Client: A loop phenylalanine, set in a run of acidic residues, marks this site on a CUB domain of human CUB and sushi domain-containing protein 1.

The target is: CGGLVQGPNGTIESPGFPHGYPNYANCTWIIITGERNRIQLSFHTFALEEDFDILSVYDGQPQQGNLKVRLSGFQLPSSIVSTGSILTLWFTTDFAVSAQGFKALYEVL

The starting antibody Fv is: VH: QVQLQQSGAELVKPGASVKLSCKASGYTFAYHSINWVRQRPEQGLEWIGWIKPYYDRIQYNEKFKGKATLTTDTSSSTAYMQLSRLTSEDSAVYFCARFGGTGELAYWGQGTLVTVSA VL: DIVMTQSPATLSVTPGDRVSLSCRASQSIDDKLHWYQQKSHESPRLLIKYAFERLSGIPSRFSGSGSGSDFTLSINSVEPEDVGVYYCQNFEDRITTFGAGTKLELK

A model of the two together, with the target as the first chain:
Amino acid sequence: CGGLVQGPNGTIESPGFPHGYPNYANCTWIIITGERNRIQLSFHTFALEEDFDILSVYDGQPQQGNLKVRLSGFQLPSSIVSTGSILTLWFTTDFAVSAQGFKALYEVL
Amino acid sequence: QVQLQQSGAELVKPGASVKLSCKASGYTFAYHSINWVRQRPEQGLEWIGWIKPYYDRIQYNEKFKGKATLTTDTSSSTAYMQLSRLTSEDSAVYFCARFGGTGELAYWGQGTLVTVSA
Amino acid sequence: DIVMTQSPATLSVTPGDRVSLSCRASQSIDDKLHWYQQKSHESPRLLIKYAFERLSGIPSRFSGSGSGSDFTLSINSVEPEDVGVYYCQNFEDRITTFGAGTKLELK
């Protein structure tokens, strides 16, 4: 799971979506665009077991200063817009699998 | 606002059991885990366990297995902890606390003092 | 099991001092470290989550840093109301672990 993501738009799904994500997932997606572009991320579906299973979104590389938001639970998140040409998603789960997962959409602006 | 209101102080004899309550309000009770934390006099915080009401999922600290029993009543939005076979070592303040959505303990009850005295 | 080690056990300060409180995990916990303040006769209060994310309503003099296994809570200019015990906490693999606490007191 995870990897480098490029193109003018696309989707990112949790592993196993829509049938549930696996235990101990540790997935990193790095969305990269042209140096003058920005990235809009939105969510079609979002269902993670609150507190245990977390999607972290970084504006840029996945380091402390770039953290935009940590997401969990069953409420659909608001859209996120990067300030630059990189947006990183980091998805971790524990040993309990009980939720559908997420489907995110990105678009280069 | 999220609030956790705990039951009043308990004075009990060694060997007895006590059942503490934590009444929740201001959120959807079933979807959030309630943690229990012990603090003995002049001591730090000790995690006892958590319970997630909807899925009836429970995790205990191994130290407290057999001592603490966690339950909930979703119709009254109340979490319970029963402490059994009490000794003087169980004299403490017991807190309930809810996770904030990503594993941090964001909301705390006021604590319940349990005193075990011969 | 993860062990959280806090130092020093007690820190005596004068108002206006800059202070640093240490929390060390026995293994890497990434950024999954949370800081609490407990004043006398009160419930703990969450100050900082995920090493550096200050909660709404927490004074800006409080800041956190670190990742992996070494973490620091800093108070830029201590005020008398900051007296209390500070705890670090980790939650991972369904287990919550607290450090033993650092007591902050005035000289």
């Amino acid at each position: 799971c995870g990897g480098l993501v490029q193109g003018p738009n696309g989707t990112i799904e949790s592993p196993g979506f829509p049938h549930g994500y696996p235990n101990y997932a540790n997935c990193t997606w790095i969305i990269i665009t042209g140096e003058r572009n920005r990235i809009q991320l939105s969510f079609h579906t979002f269902a993670l077991e609150e507190d245990f299973d977390i999607l972290s979104v970084y504006d840029g590389q996945p380091q402390q200063g770039n953290l935009k938001v940590r997401l969990s639970g069953f409420q659909l998140p608001s859209s996120i817009v990067s300030t630059g040409s990189i947006l990183t998603l980091w998805f971790t789960t524990d040993f309990a699998v009980s939720a559908q997962g997420f489907k995110a959409l990105y678009e280069v602006l | 606002q999220v609030q956790l209101q705990q039951s009043g102080a308990e004075l009990v004899k060694p060997g007895a059991s006590v059942k503490l309550s934590c009444k929740a309000s201001g959120y959807t009770f079933a979807y959030h885990s309630i943690n229990w934390v012990r603090q003995r006099p002049e001591q730090g915080l000790e995690w006892i366990g958590w319970i997630k009401p909807y899925y009836d999922r429970i995790q205990y600290n191994e130290k407290f297995k057999g001592k603490a029993t966690l339950t909930t009543d979703t119709s009254s939005s109340t979490a319970y902890m029963q402490l059994s076979r009490l000794t003087s070592e169980d004299s403490a303040v017991y807190f309930c606390a809810r996770f904030g959505g990503t594993g941090e303990l964001a909301y705390w009850g006021q604590g319940t003092l349990v005193t075990v005295s011969a | 099991d993860i062990v959280m080690t806090q130092s020093p056990a007690t820190l005596s300060v004068t108002p206006g001092d800059r202070v640093s409180l240490s929390c060390r995990a026995s293994q890497s916990i990434d950024d999954k470290l949370h800081w609490y303040q407990q004043k006398s006769h009160e419930s703990p209060r969450l100050l900082i989550k995920y090493a550096f994310e200050r909660l709404s309503g927490i004074p800006s003099r409080f800041s956190g840093s670190g990742s992996g296994s070494d973490f620091t809570l800093s108070i830029n200019s201590v005020e008398p109301e900051d007296v209390g015990v500070y705890y670090c906490q980790n939650f991972e693999d369904r287990i919550t672990t607290f450090g033993a606490g650092t007591k902050l007191e005035l000289k």

Consultant: Every binding outcome here is inferred from computed structures, with nothing measured. Antibody residues carry HC or LC, for heavy or light chain, and numbering is sequential along each chain. Each mutant is compared with the reference, the best design so far.

Client: What happens with tyrosine in place of LC Asp31?

Consultant: Predicted affinity falls. The aspartate forms a salt bridge with target Arg70, which a neutral ring cannot supply. That loss may be the cause, but the mutant cannot be placed reliably on the target.

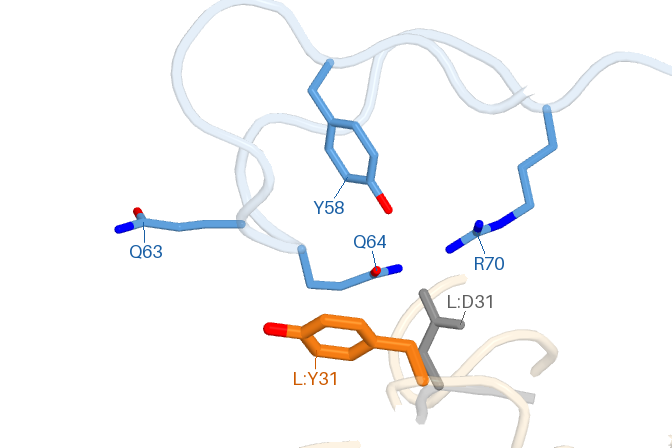
Tyrosine (orange) in place of LC Asp31 (gray), with target Gln64 and Arg70 (blue). Dashes in these pictures mark polar contacts in a single prediction; the text counts only contacts that most of the models share.

Client: And arginine in place of LC Lys32, with histidine in place of LC Phe91?

Consultant: Predicted affinity is higher, and this becomes the reference. The lysine has no lasting contact, while arginine grazes target Trp90. The phenylalanine lies against target Asp51 and Phe52, and histidine keeps only the latter. These contacts don't explain the gain, and neither substitution can be credited alone.

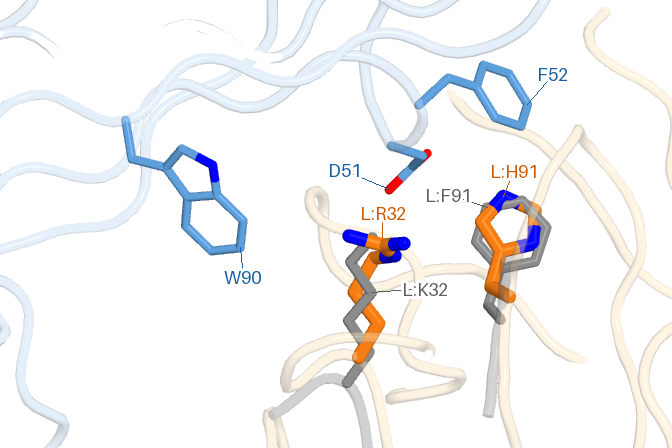
Arginine in place of LC Lys32 and histidine in place of LC Phe91, with target Asp51, Phe52 and Trp90.

Client: What about proline in place of HC Tyr55, plus arginine in place of LC Tyr50?

Consultant: That mutant is expected to be a weaker binder. Proline gives up packing against target Phe74 and only brushes target Glu49. Arginine rests on target Arg70, as LC Tyr50 does, but brings two positive charges together. Either change could be responsible.

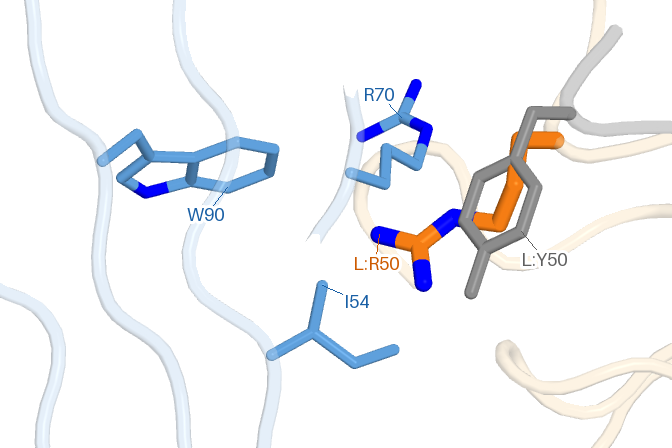
Arginine in place of LC Tyr50, with target Ile54, Arg70 and Trp90.

Client: Glutamate in place of HC Ser33, together with arginine in place of LC Glu53?

Consultant: Predicted affinity is far lower, and no dependable binding arrangement emerges. The serine has no steady partner, but LC Glu53 touches target Leu67 and pairs with target Arg70. Reversing that charge probably hurts, as might adding an acid near the target's acidic loop.

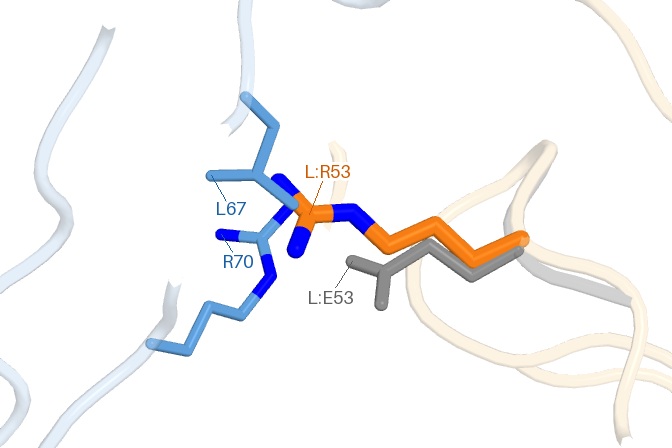
Arginine in place of LC Glu53, overlaid on the reference pose, with target Leu67 and Arg70.

Client: How does glutamine in place of LC Phe52 fare?

Consultant: Predicted affinity falls sharply. The ring lies against target Gln64 and Leu67, and polar glutamine presumably covers that patch poorly. The mutant's own contacts are too uncertain to describe.

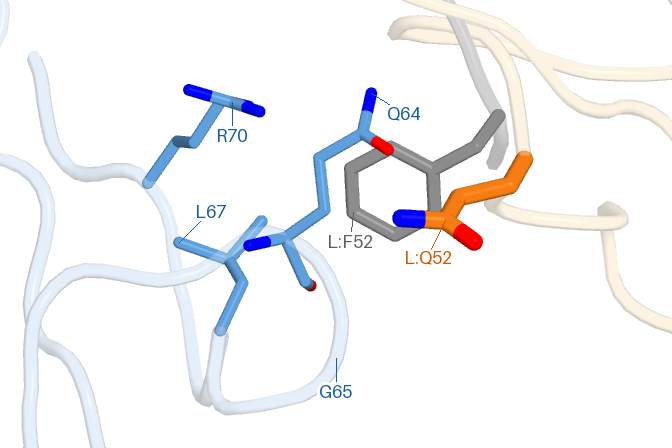
Glutamine in place of LC Phe52, with target Gln64 and Leu67.

Client: And glycine in place of HC Tyr55?

Consultant: A weaker binder is expected. Packing against target Phe74 disappears, although LC Arg32 gains a hydrogen bond to target Thr92. The cost could lie in the missing ring or in the flexibility glycine gives a loop.

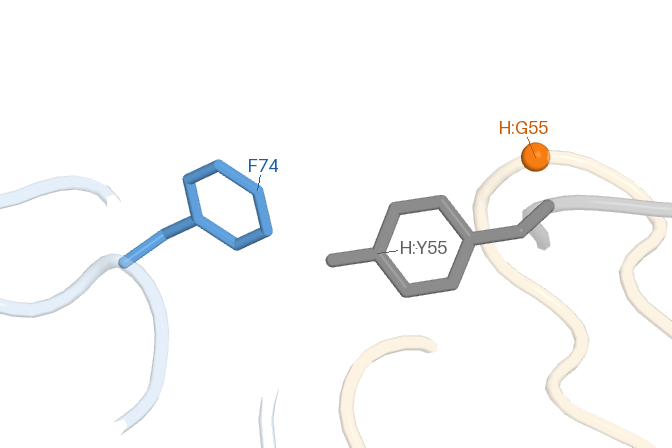
Glycine in place of HC Tyr55, with target Phe74.

Client: What about leucine in place of LC His91, with tyrosine in place of LC Glu92?

Consultant: Predicted affinity rises, and both carry forward. Leucine packs against target Asp51 and Phe52, where histidine meets only the latter. Tyrosine lightly touches target Tyr24 and Asp94, where glutamate has no stable contact. LC Arg32 also gains hydrogen bonds to target Thr92 and the target Phe52 backbone, and LC Glu53 settles against target Arg70. Better packing and one less acid near an acidic surface may both help.

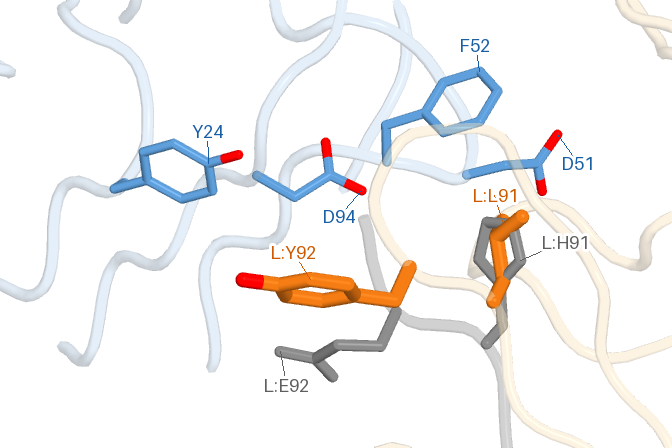
Leucine in place of LC His91 and tyrosine in place of LC Glu92, with target Tyr24, Asp51, Phe52 and Asp94.

Client: Phenylalanine in place of LC Tyr50?

Consultant: This is expected to be a stronger binder and becomes the reference. The ring stays against target Arg70 and now meets target Ile54, as does LC Arg32. Removing the hydroxyl plausibly suits that nonpolar side chain.

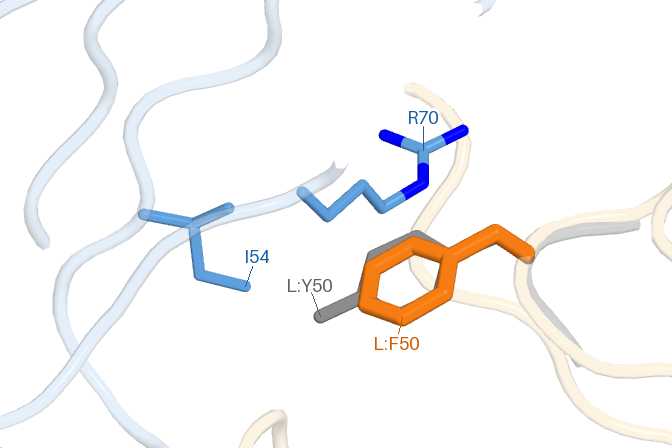
Phenylalanine in place of LC Tyr50, with target Ile54 and Arg70.

Client: What does leucine in place of LC Arg32 do?

Consultant: Predicted affinity is much lower. Arginine hydrogen-bonds to the backbones of target Phe52 and Thr92 and to that threonine's side chain, while leaning on target Ile54. Leucine, shorter and nonpolar, keeps none of this. LC Asp31 also loses contact with target Trp90, though LC Arg94 picks up target Phe95.

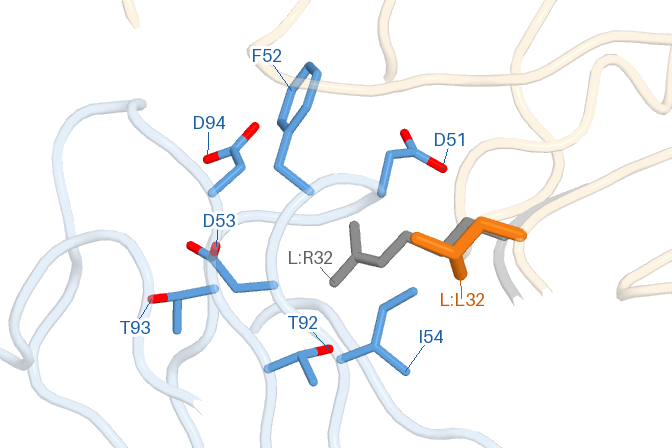
Leucine in place of LC Arg32, with target Phe52, Ile54 and Thr92.

Client: And lysine in place of LC Asp93?

Consultant: Predicted affinity falls. Lysine keeps the packing against target Tyr24 and Phe95 and removes a like charge beside target Asp94, but loses hydrogen bonds to that tyrosine and the target Phe95 backbone. Those losses, or a poor fit of the longer side chain, might explain it.

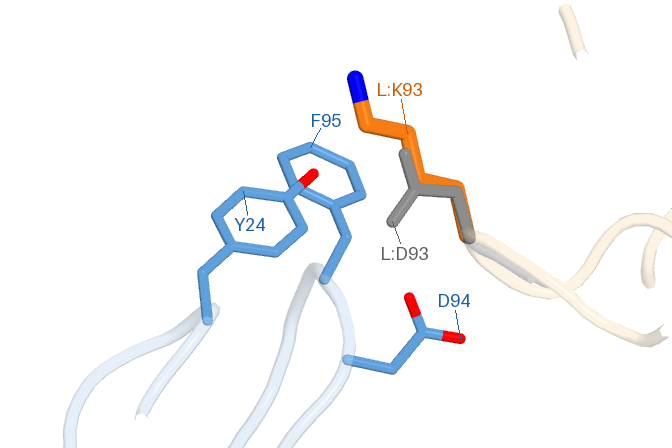
Lysine in place of LC Asp93, with target Tyr24, Asp94 and Phe95.

Client: How about isoleucine in place of LC Arg32?

Consultant: It is expected to be a weaker binder. Isoleucine holds none of arginine's contacts, and LC Leu91 leaves target Asp51, although HC Phe99 gains target Phe52. Like leucine, it suggests that this position needs reach and hydrogen-bond donors.

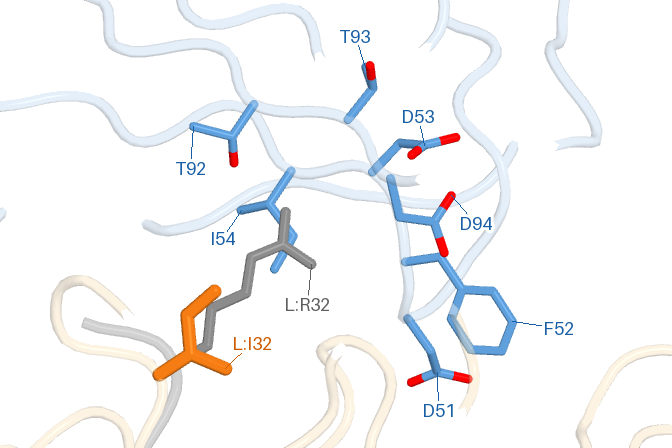
Isoleucine in place of LC Arg32, with target Phe52, Ile54 and Thr92.

Client: Serine in place of HC Tyr55?

Consultant: Predicted affinity is about the same, so the reference stays. Here tyrosine only skims target Phe74, and serine makes no regular contact. The ring seems dispensable, which points toward flexibility as glycine's problem, though the reference has changed since then.

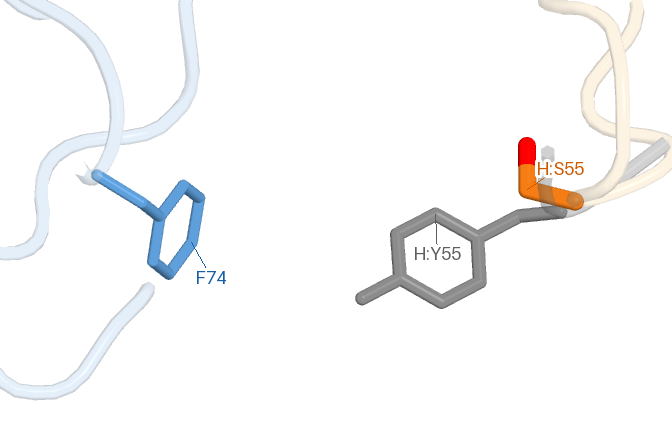
Serine in place of HC Tyr55, with target Phe74.

Client: What happens with arginine in place of HC Ser33?

Consultant: Predicted affinity rises, making this the reference. Serine scarcely reaches target Asp51. Arginine forms salt bridges with target Glu49 and Asp51, hydrogen-bonds to the target Glu50 backbone and lies against target Phe52. HC Gly101, Thr102 and Gly103 each lose a backbone hydrogen bond to target Asp51, but the charge pairing apparently outweighs that.

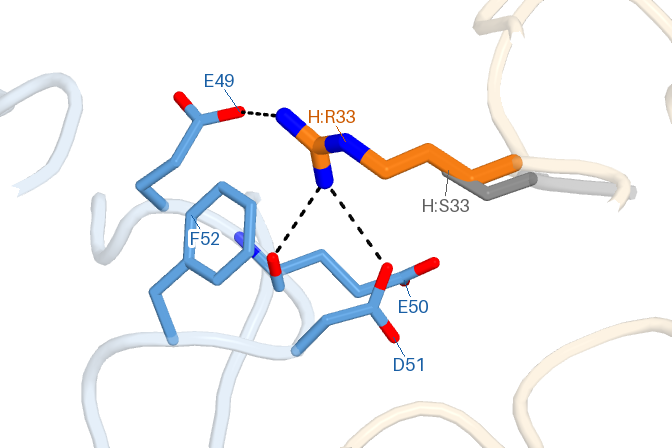
Arginine in place of HC Ser33, with target Glu49, Glu50, Asp51 and Phe52.

Client: And glycine in place of LC Asp93, with isoleucine in place of LC Thr96?

Consultant: Predicted affinity hardly moves, and neither is kept. Glycine retains only the backbone hydrogen bond to target Asp94, and LC position 96 has no steady contact either way. HC Arg57 loses its salt bridge to target Glu49, while new contacts from HC Gly103, LC Tyr92 and LC Arg94 may compensate.

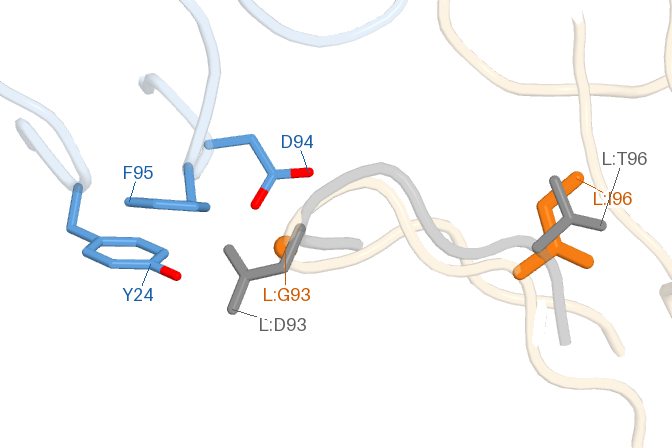
Glycine in place of LC Asp93 and isoleucine in place of LC Thr96, with target Tyr24, Asp94 and Phe95.

Client: What about glycine in place of LC Asp93 alone?

Consultant: Again predicted affinity is essentially unchanged, and the reference stands. The aspartate's side-chain contacts vanish, while LC Arg94 gains a backbone hydrogen bond to target Asp94 and packing against target Phe95. Lost hydrogen bonds alone therefore seem unlikely to explain the lysine result.

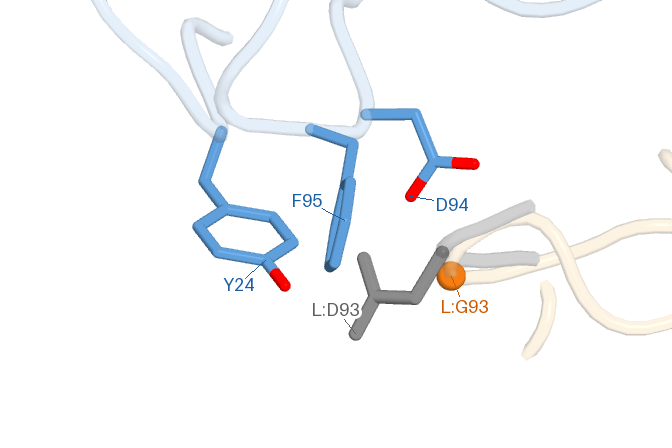
Glycine in place of LC Asp93, with target Tyr24, Asp94 and Phe95.

Client: Which design is best overall?

Consultant: The one carrying HC Arg33 with LC Arg32, Phe50, Leu91 and Tyr92. Its predicted affinity is far higher than the starting design's, and its interface is modelled with confidence.

Its sequence is: VH: QVQLQQSGAELVKPGASVKLSCKASGYTFAYHRINWVRQRPEQGLEWIGWIKPYYDRIQYNEKFKGKATLTTDTSSSTAYMQLSRLTSEDSAVYFCARFGGTGELAYWGQGTLVTVSA VL: DIVMTQSPATLSVTPGDRVSLSCRASQSIDDRLHWYQQKSHESPRLLIKFAFERLSGIPSRFSGSGSGSDFTLSINSVEPEDVGVYYCQNLYDRITTFGAGTKLELK

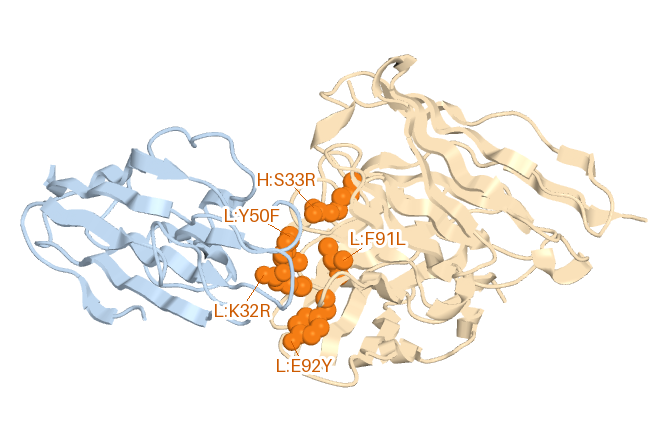
The final complex, with the target pale blue, the binder pale orange and the substituted side chains as orange spheres.

Client: So what does this target want from a binder?

Consultant: The predictions favor positive charge at the target's acidic loop: HC Arg33, Lys52 and Arg57 pair with target Glu49, and the first also with target Asp51. Target Phe52 takes nonpolar packing from HC Trp50 and LC Leu91, while its backbone and target Thr92 suit a long hydrogen-bond donor, LC Arg32. Around target Arg70, Ile54 and Leu67, they favor acids at LC positions 31 and 53 and phenylalanines at LC positions 50 and 52.

They disfavor aliphatic residues at LC position 32, glutamine at LC position 52 and losing the acid at LC position 31. Positive charge beside target Arg70 also looks unfavorable, though it appears only in paired substitutions. HC position 55 tolerates serine but not glycine, and LC position 93 tolerates glycine but not lysine.